User: My target is a DUF2849 domain-containing protein from Hyphomicrobiales: MVVKVLTANRLIDGQAVWLGADGSWQETIDGALVARHVEAVEALEDAGKVAAKANLVVDVNVIDVEEREEGLYPIRLRERIRLSGPTIVTFGDLPLEKPELKRAS

The starting design is a 63-residue minibinder: MKKKIKELYEKNKKEIDKYFKDKKISDIARKIFLYNILAESGISKKESHYYFLAFFKYIKSLQ

Structure prediction before any mutation:
């Protein structure tokens, strides 16, 4: 089933975070507060606006996730990439000019 | 409506009591939790806020 969670980047260090059920911004999607109904989604959106106005987070987004037995699985690829924590250099926006490509055999 | 609210509380008693007794749980989380319960029970969006207020009041009366 597809549900909604609230994600953002922490202002002080840029870390990808998700709003947890205890009201804290967590560095993992596990335990993220899930909204299954339009009223609950509106409440998530309001919480995000408050946090951004208080300068706690930036780039607040409500995203679609699928509930699986193993945990929450974001529908969009870029959101799945954010789960792993490490910064990923985006090659899709630029020509592949790096020397590493010439060494691939 | 009171009968419906009591039924929803009894069905979800363990989780509701945990959410409302644990001071670490935010009020926004409690609000979202109750709205999710109401949606699962088939309460329409139009009636959702009215049921939420009654549900919240009922739970508080038990504490």
């Amino acid at each position: 089933m597809v549900v909604k969670v609230l994600t953002a980047n922490r202002l002080i260090d840029g870390q990808a975070v998700w709003l947890g059920a205890d009201g804290s911004w967590q560095e993992t999607i596990d335990g993220a507060l899930v909204a299954r109904h339009v009223e609950a989604v509106e409440a998530l959106e309001d919480a995000g606006k408050v946090a951004a106005k208080a300068n706690l987070v930036v780039d607040v987004n409500v995203i679609d996730v699928e509930e699986r037995e193993e945990g929450l699985y974001p529908i969009r690829l870029r959101e799945r990439i954010r789960l792993s924590g490490p910064t990923i250099v985006t090659f899709g926006d630029l020509p592949l000019e790096k020397p590493e490509l010439k060494r691939a055999s | 409506m009171k009968k419906k609210i009591k039924e929803l509380y009894e069905k979800n008693k363990k989780e509701i009591d945990k959410y409302f007794k644990d001071k670490k749980i935010s009020d926004i989380a409690r609000k979202i939790f109750l709205y999710n319960i109401l949606a699962e029970s088939g309460i329409s969006k139009k009636e959702s806020h009215y049921y939420f207020l009654a549900f919240f009041k009922y739970i508080k009366s038990l504490q």

How does it sit on the target?

Expert: This helical binder has no reliably predicted placement. All structures and binding effects here are computed, so read them as predictions, not measurements.

User: In the binder's second helix, what about phenylalanine in place of Ala29, tyrosine in place of Lys31, arginine in place of Tyr35 and tryptophan in place of Glu40?

Expert: This variant is predicted to diminish binding. It adds bulk overall, but neither design docks reliably, so contacts cannot explain the loss.

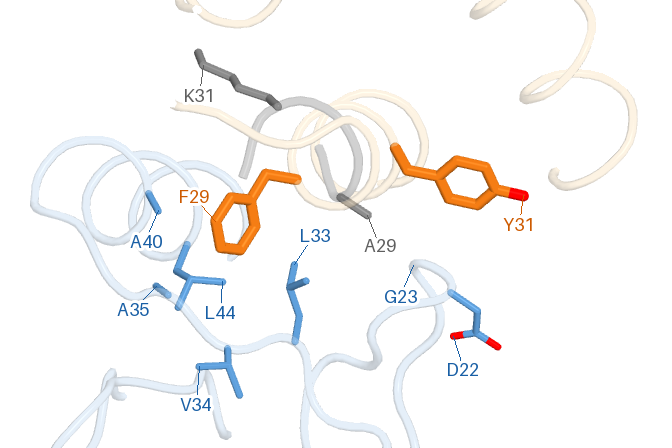
Phenylalanine and tyrosine in place of binder Ala29 and Lys31, with old side chains gray, new ones orange and target residues, including Leu33 and Leu44, blue. These views use one predicted model apiece and draw its polar contacts as dashes; the description keeps to bonds found in a majority of the models.

User: And tyrosine in place of Asn36, in the same helix?

Expert: A predicted loss. A small amide becomes a large aromatic group, and the placement stays uncertain.

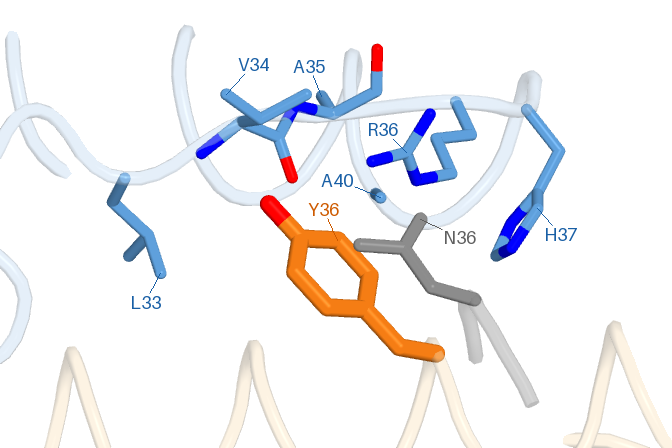
Tyrosine in place of binder Asn36, with target Val34 and Arg36.

User: Methionine in place of Asn36?

Expert: Binding is again predicted to diminish. Both replacements remove a hydrogen-bonding amide, which may matter, though no dependable pose shows why.

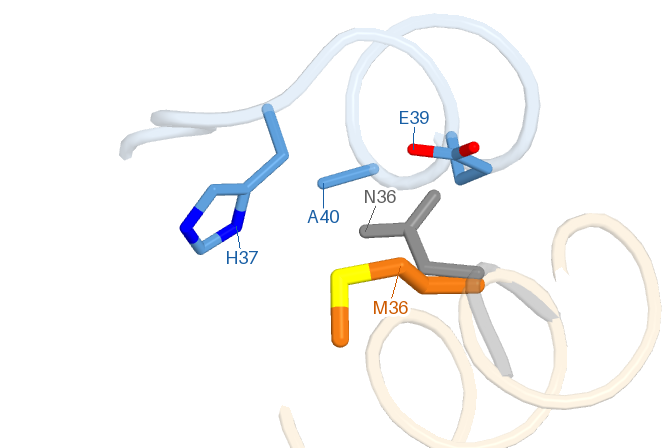
Methionine in place of binder Asn36, with target His37 and Glu39, the old binder overlaid on the new pose.

User: Valine in place of Ile25?

Expert: Predicted binding is essentially unchanged. Shortening this loop side chain leaves the docking unresolved, and the starting design remains the incumbent, the best so far.

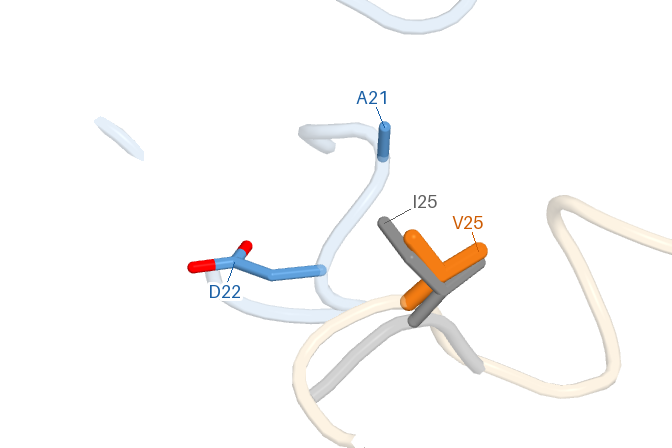
Valine in place of binder Ile25, with target Ala21 and Asp22.

User: Asparagine in place of Tyr35?

Expert: That brings a predicted loss. The second helix gives up an aromatic ring, but without a settled pose the cause is unclear.

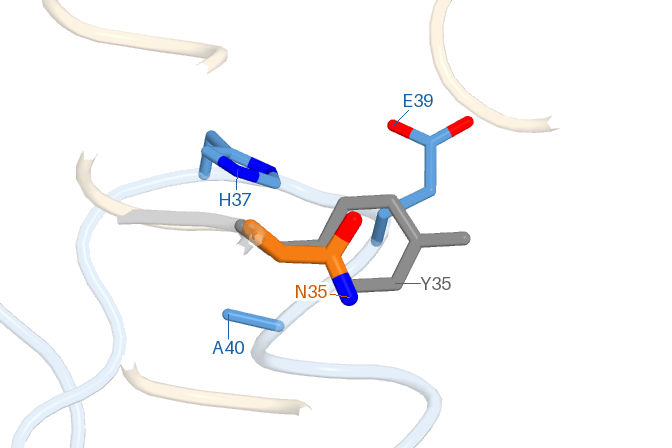
Asparagine in place of binder Tyr35, with target Glu39 and Ala40.

User: Glycine in place of Ala39?

Expert: This substitution is predicted to boost binding greatly, and the variant becomes the incumbent. The binder now takes a defined position, with its Gly39 just grazing target His37. Removing the methyl group may let the second helix approach that target loop closely enough for neighboring residues to engage.

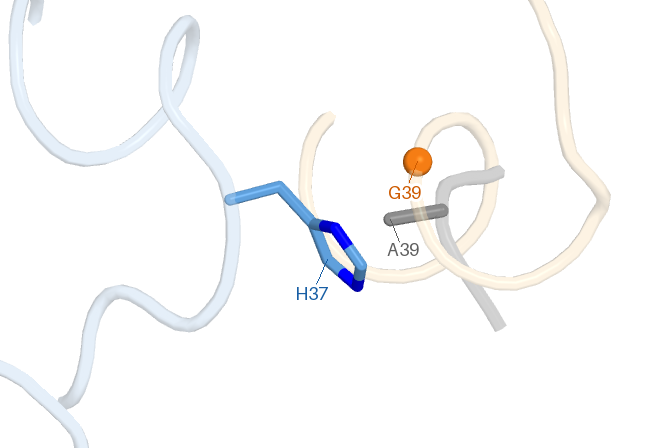
Glycine in place of binder Ala39, with target His37.

User: What about arginine in place of Lys24, methionine in place of Asn36, lysine in place of Gly39 and serine in place of Lys45?

Expert: A large predicted loss, with no reliable docking. In the incumbent, binder Asn36 hydrogen-bonds to the backbone of target Val34 and Arg36, while binder Lys45 forms a salt bridge with target Glu42. The replacements cannot reproduce those bonds, and lysine may crowd target His37, but no single cause is isolated.

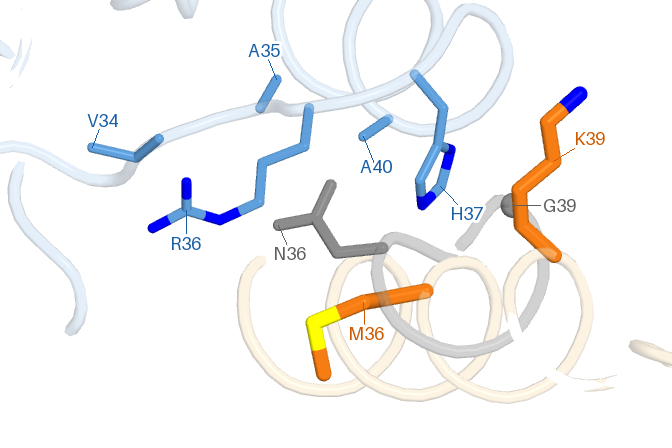
Methionine and lysine in place of binder Asn36 and Gly39, with target Val34, Arg36 and His37.

User: Tyrosine in place of Ser26, serine in place of Ile28, arginine in place of Tyr35 and asparagine in place of Glu40?

Expert: Together they are predicted to diminish binding sharply, and the pose becomes uncertain. Beforehand, binder Ser26 and Glu40 hydrogen-bond to target Ala21 and His37 respectively, while binder Ile28 and Tyr35 rest on the target's alanine-rich helix. Several supports are probably disturbed at once.

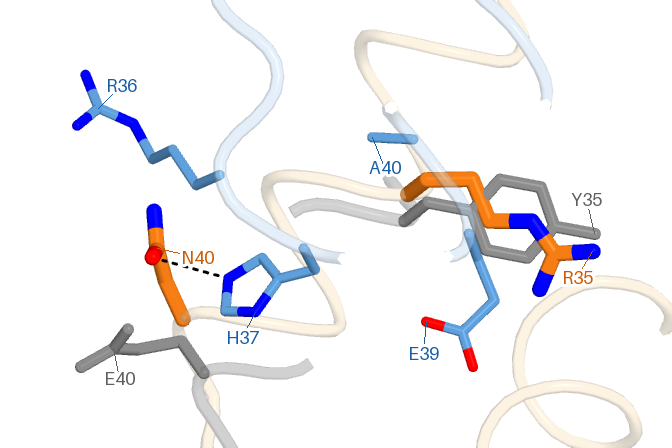
Arginine and asparagine in place of binder Tyr35 and Glu40, with target His37, Glu39 and Ala40.

User: Glutamate in place of Ile32, serine in place of Asn36, aspartate in place of Glu40 and leucine in place of Ser44?

Expert: The predicted loss is large, and the binder no longer settles. Its Ile32 normally nestles against target Leu33, Ala35, Ala43 and Leu44. That nonpolar patch would probably suit a charge poorly, although the other substitutions may contribute.

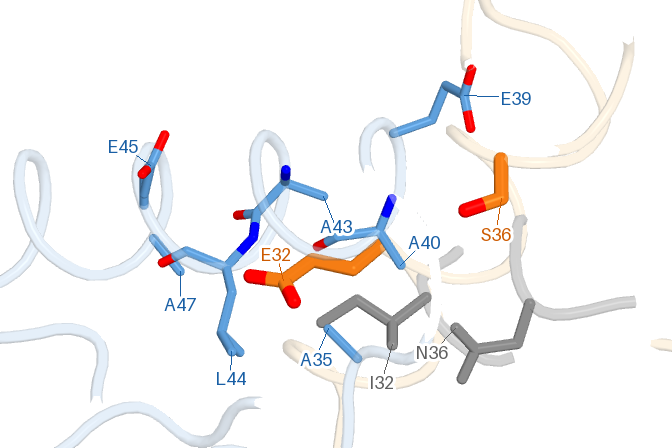
Glutamate and serine in place of binder Ile32 and Asn36, overlaid on the earlier pose, with target Ala35, Ala43 and Leu44.

User: Aspartate in place of Glu40 alone?

Expert: A predicted gain, making this the incumbent. Binder Asp40 keeps the hydrogen bonds to target His37 and adds a salt bridge with target Arg36, so the shorter side chain seems to position its charge better. Nearby, binder Ile32 gains packing against target Ala40, while binder Ile28 loosens from target Ala47.

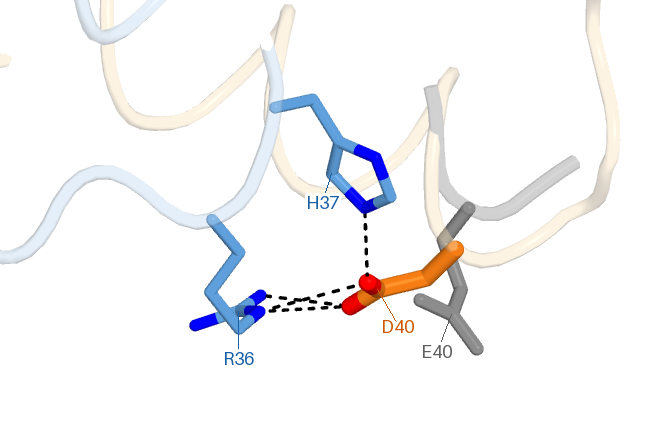
Aspartate in place of binder Glu40, with target Arg36 and His37.

User: Leucine in place of Lys2, valine in place of Ile25, glutamate in place of Asp40 and glutamate in place of Tyr51?

Expert: Binding is predicted to diminish greatly. Binder position 40 loses its bonds to target Arg36 and His37, and binder Val25 only brushes target Ala21. Binder positions 2 and 51 make no lasting target contact in either design. Glutamate reaches His37 in an earlier incumbent, so that reversal may not explain everything.

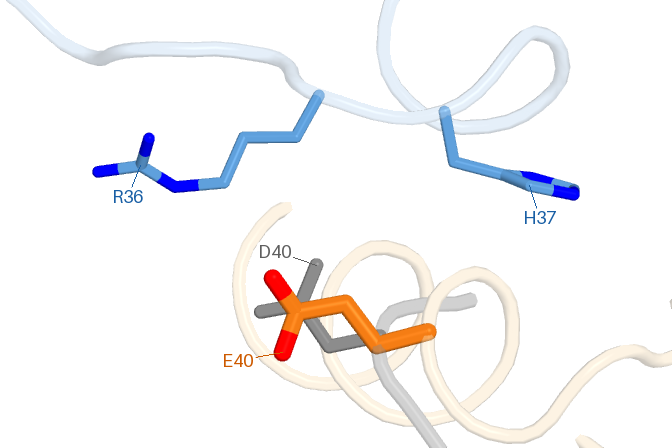
Glutamate in place of binder Asp40, with target Arg36 and His37.

User: Leucine in place of Asn36?

Expert: This alone gives a large predicted loss and unsettles the pose. Leucine is similar in size, but its side chain cannot hydrogen-bond to the backbone of target Val34 and Arg36. The amide therefore appears important, consistent with the tyrosine and methionine variants.

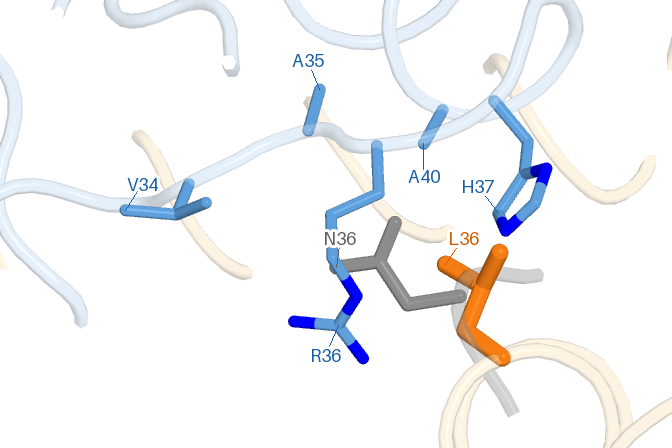
Leucine in place of binder Asn36, overlaid on the earlier pose, with target Val34 and Arg36.

User: In the third helix, isoleucine in place of Ser48?

Expert: No appreciable change is predicted, so the incumbent stays. Isoleucine lies against target Glu39, which serine only skims, but the extra contact brings no evident benefit.

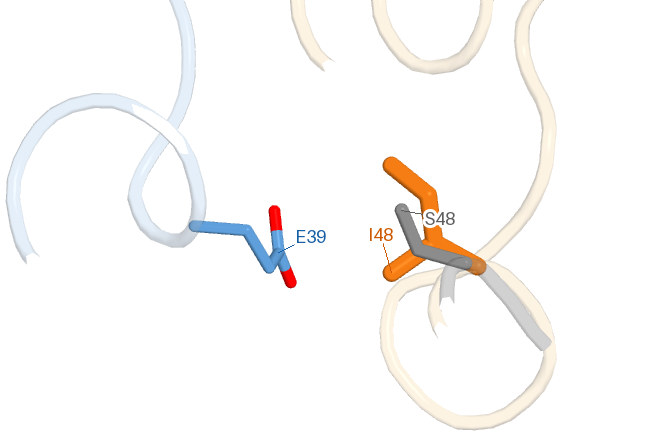
Isoleucine in place of binder Ser48, with target Glu39.

User: Arginine in place of Lys45?

Expert: Predicted binding holds level, and the substitution is not kept. Either positive side chain leans on target Val38 and pairs with target Glu42, which may explain the tie.

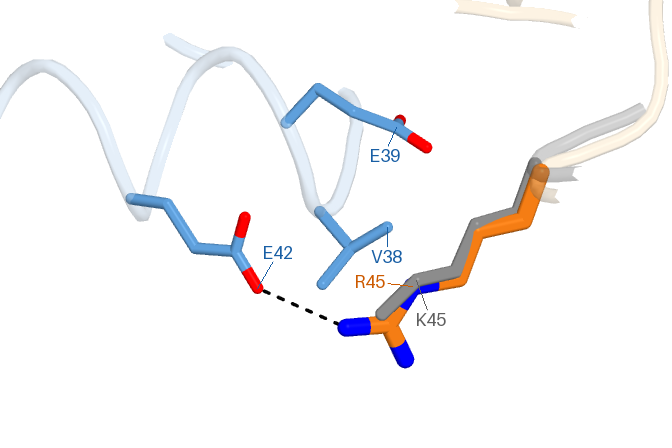
Arginine in place of binder Lys45, with target Val38, Glu39 and Glu42.

User: Threonine in place of Ile28, valine in place of Ile32, arginine in place of Lys45 and alanine in place of Ser48?

Expert: The combination is predicted to boost binding, and all four carry forward. Binder Thr28 sits more snugly against target Ala47. Binder Val32 stays on the nonpolar patch, trading target Ala43 for Leu33. Binder Arg45 now bridges both Glu39 and Glu42 of the target, and binder Ala48 packs against that same Glu39. The smaller side chains may allow a closer fit, but none can take individual credit.

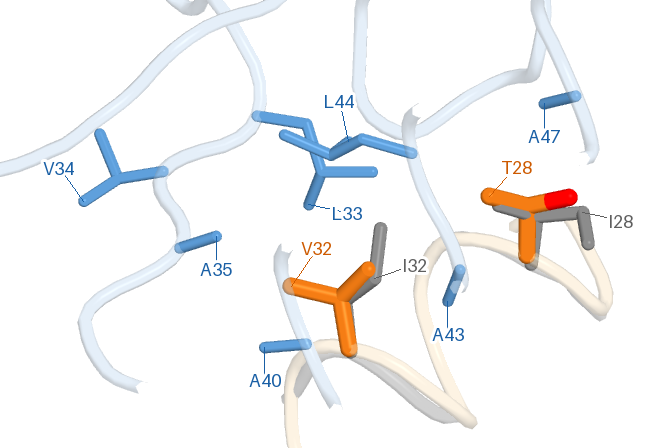
Threonine and valine in place of binder Ile28 and Ile32, with target Leu33, Leu44 and Ala47.

User: Tryptophan in place of Tyr19, tyrosine in place of Val32, threonine in place of Arg45 and tyrosine in place of Ala48?

Expert: A large loss is predicted, with no trustworthy placement. Tyrosine may be too bulky for the patch beneath binder Val32, and threonine cannot form arginine's salt bridges. Their effects cannot be separated from the other two substitutions.

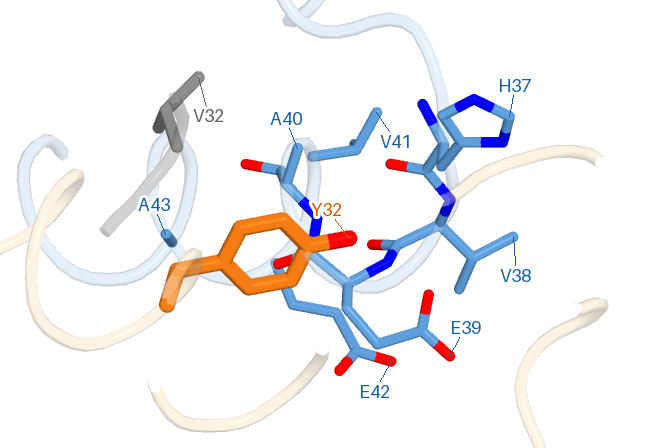
Tyrosine in place of binder Val32, overlaid on the earlier pose, with target Ala40 and Ala43.

User: Threonine in place of Lys24, valine in place of Ile25, glutamate in place of Thr28 and phenylalanine in place of Tyr35?

Expert: This variant is predicted to diminish binding. Binder positions 28 and 35 keep their packing partners, but the loop shifts: binder Ser26 exchanges its hydrogen bonds with target Ala21 for a backbone bond with target Asp22. That may be less favorable, even though binder Tyr19 picks up a bond to Ala21.

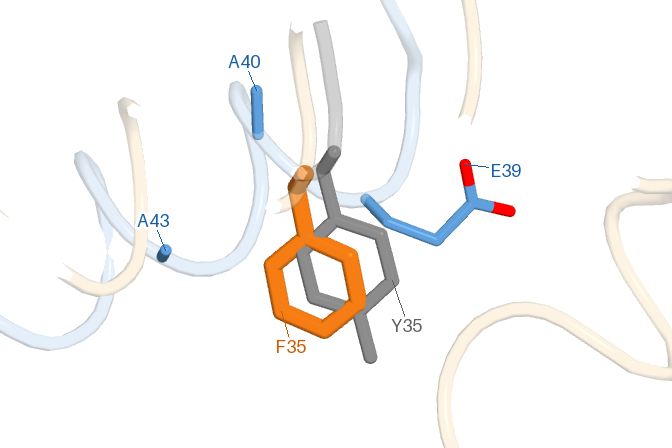
Phenylalanine in place of binder Tyr35, with target Glu39 and Ala40.

User: Which design is best overall?

Expert: The incumbent carrying Thr28, Val32, Gly39, Asp40, Arg45 and Ala48 has a confidently modeled interface and a large predicted gain over the start: MKKKIKELYEKNKKEIDKYFKDKKISDTARKVFLYNILGDSGISRKEAHYYFLAFFKYIKSLQ

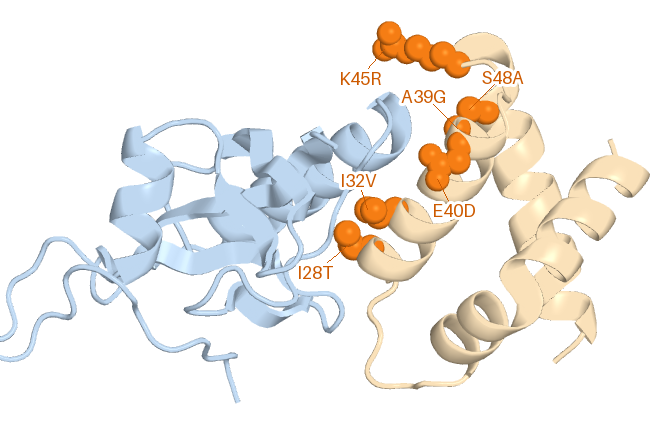
The final complex, with the target pale blue, the binder pale orange and side chains that differ from the start as orange spheres.

User: What does this target want from a binder?

Expert: Along the target loop from Val34 to His37, the predictions favor a close, polar fit: an amide at binder position 36 for backbone hydrogen bonds, glycine at 39, and a short acid at 40 for target Arg36 and His37.

On the target's alanine- and leucine-rich surface, they favor compact binder residues such as Thr28, Ala29 and nonpolar Val32, with Lys31 and Tyr35 packing alongside. At the edges, binder Ser26 bonds to the backbone of target Ala21, and a positive side chain at binder position 45 meets the target's glutamates.

The clearest thing to avoid is replacing binder Asn36 with a hydrophobic or aromatic residue. Combined substitutions also argue, less directly, against charge or bulk at binder position 32, a long side chain at 39 and losing the positive charge at 45.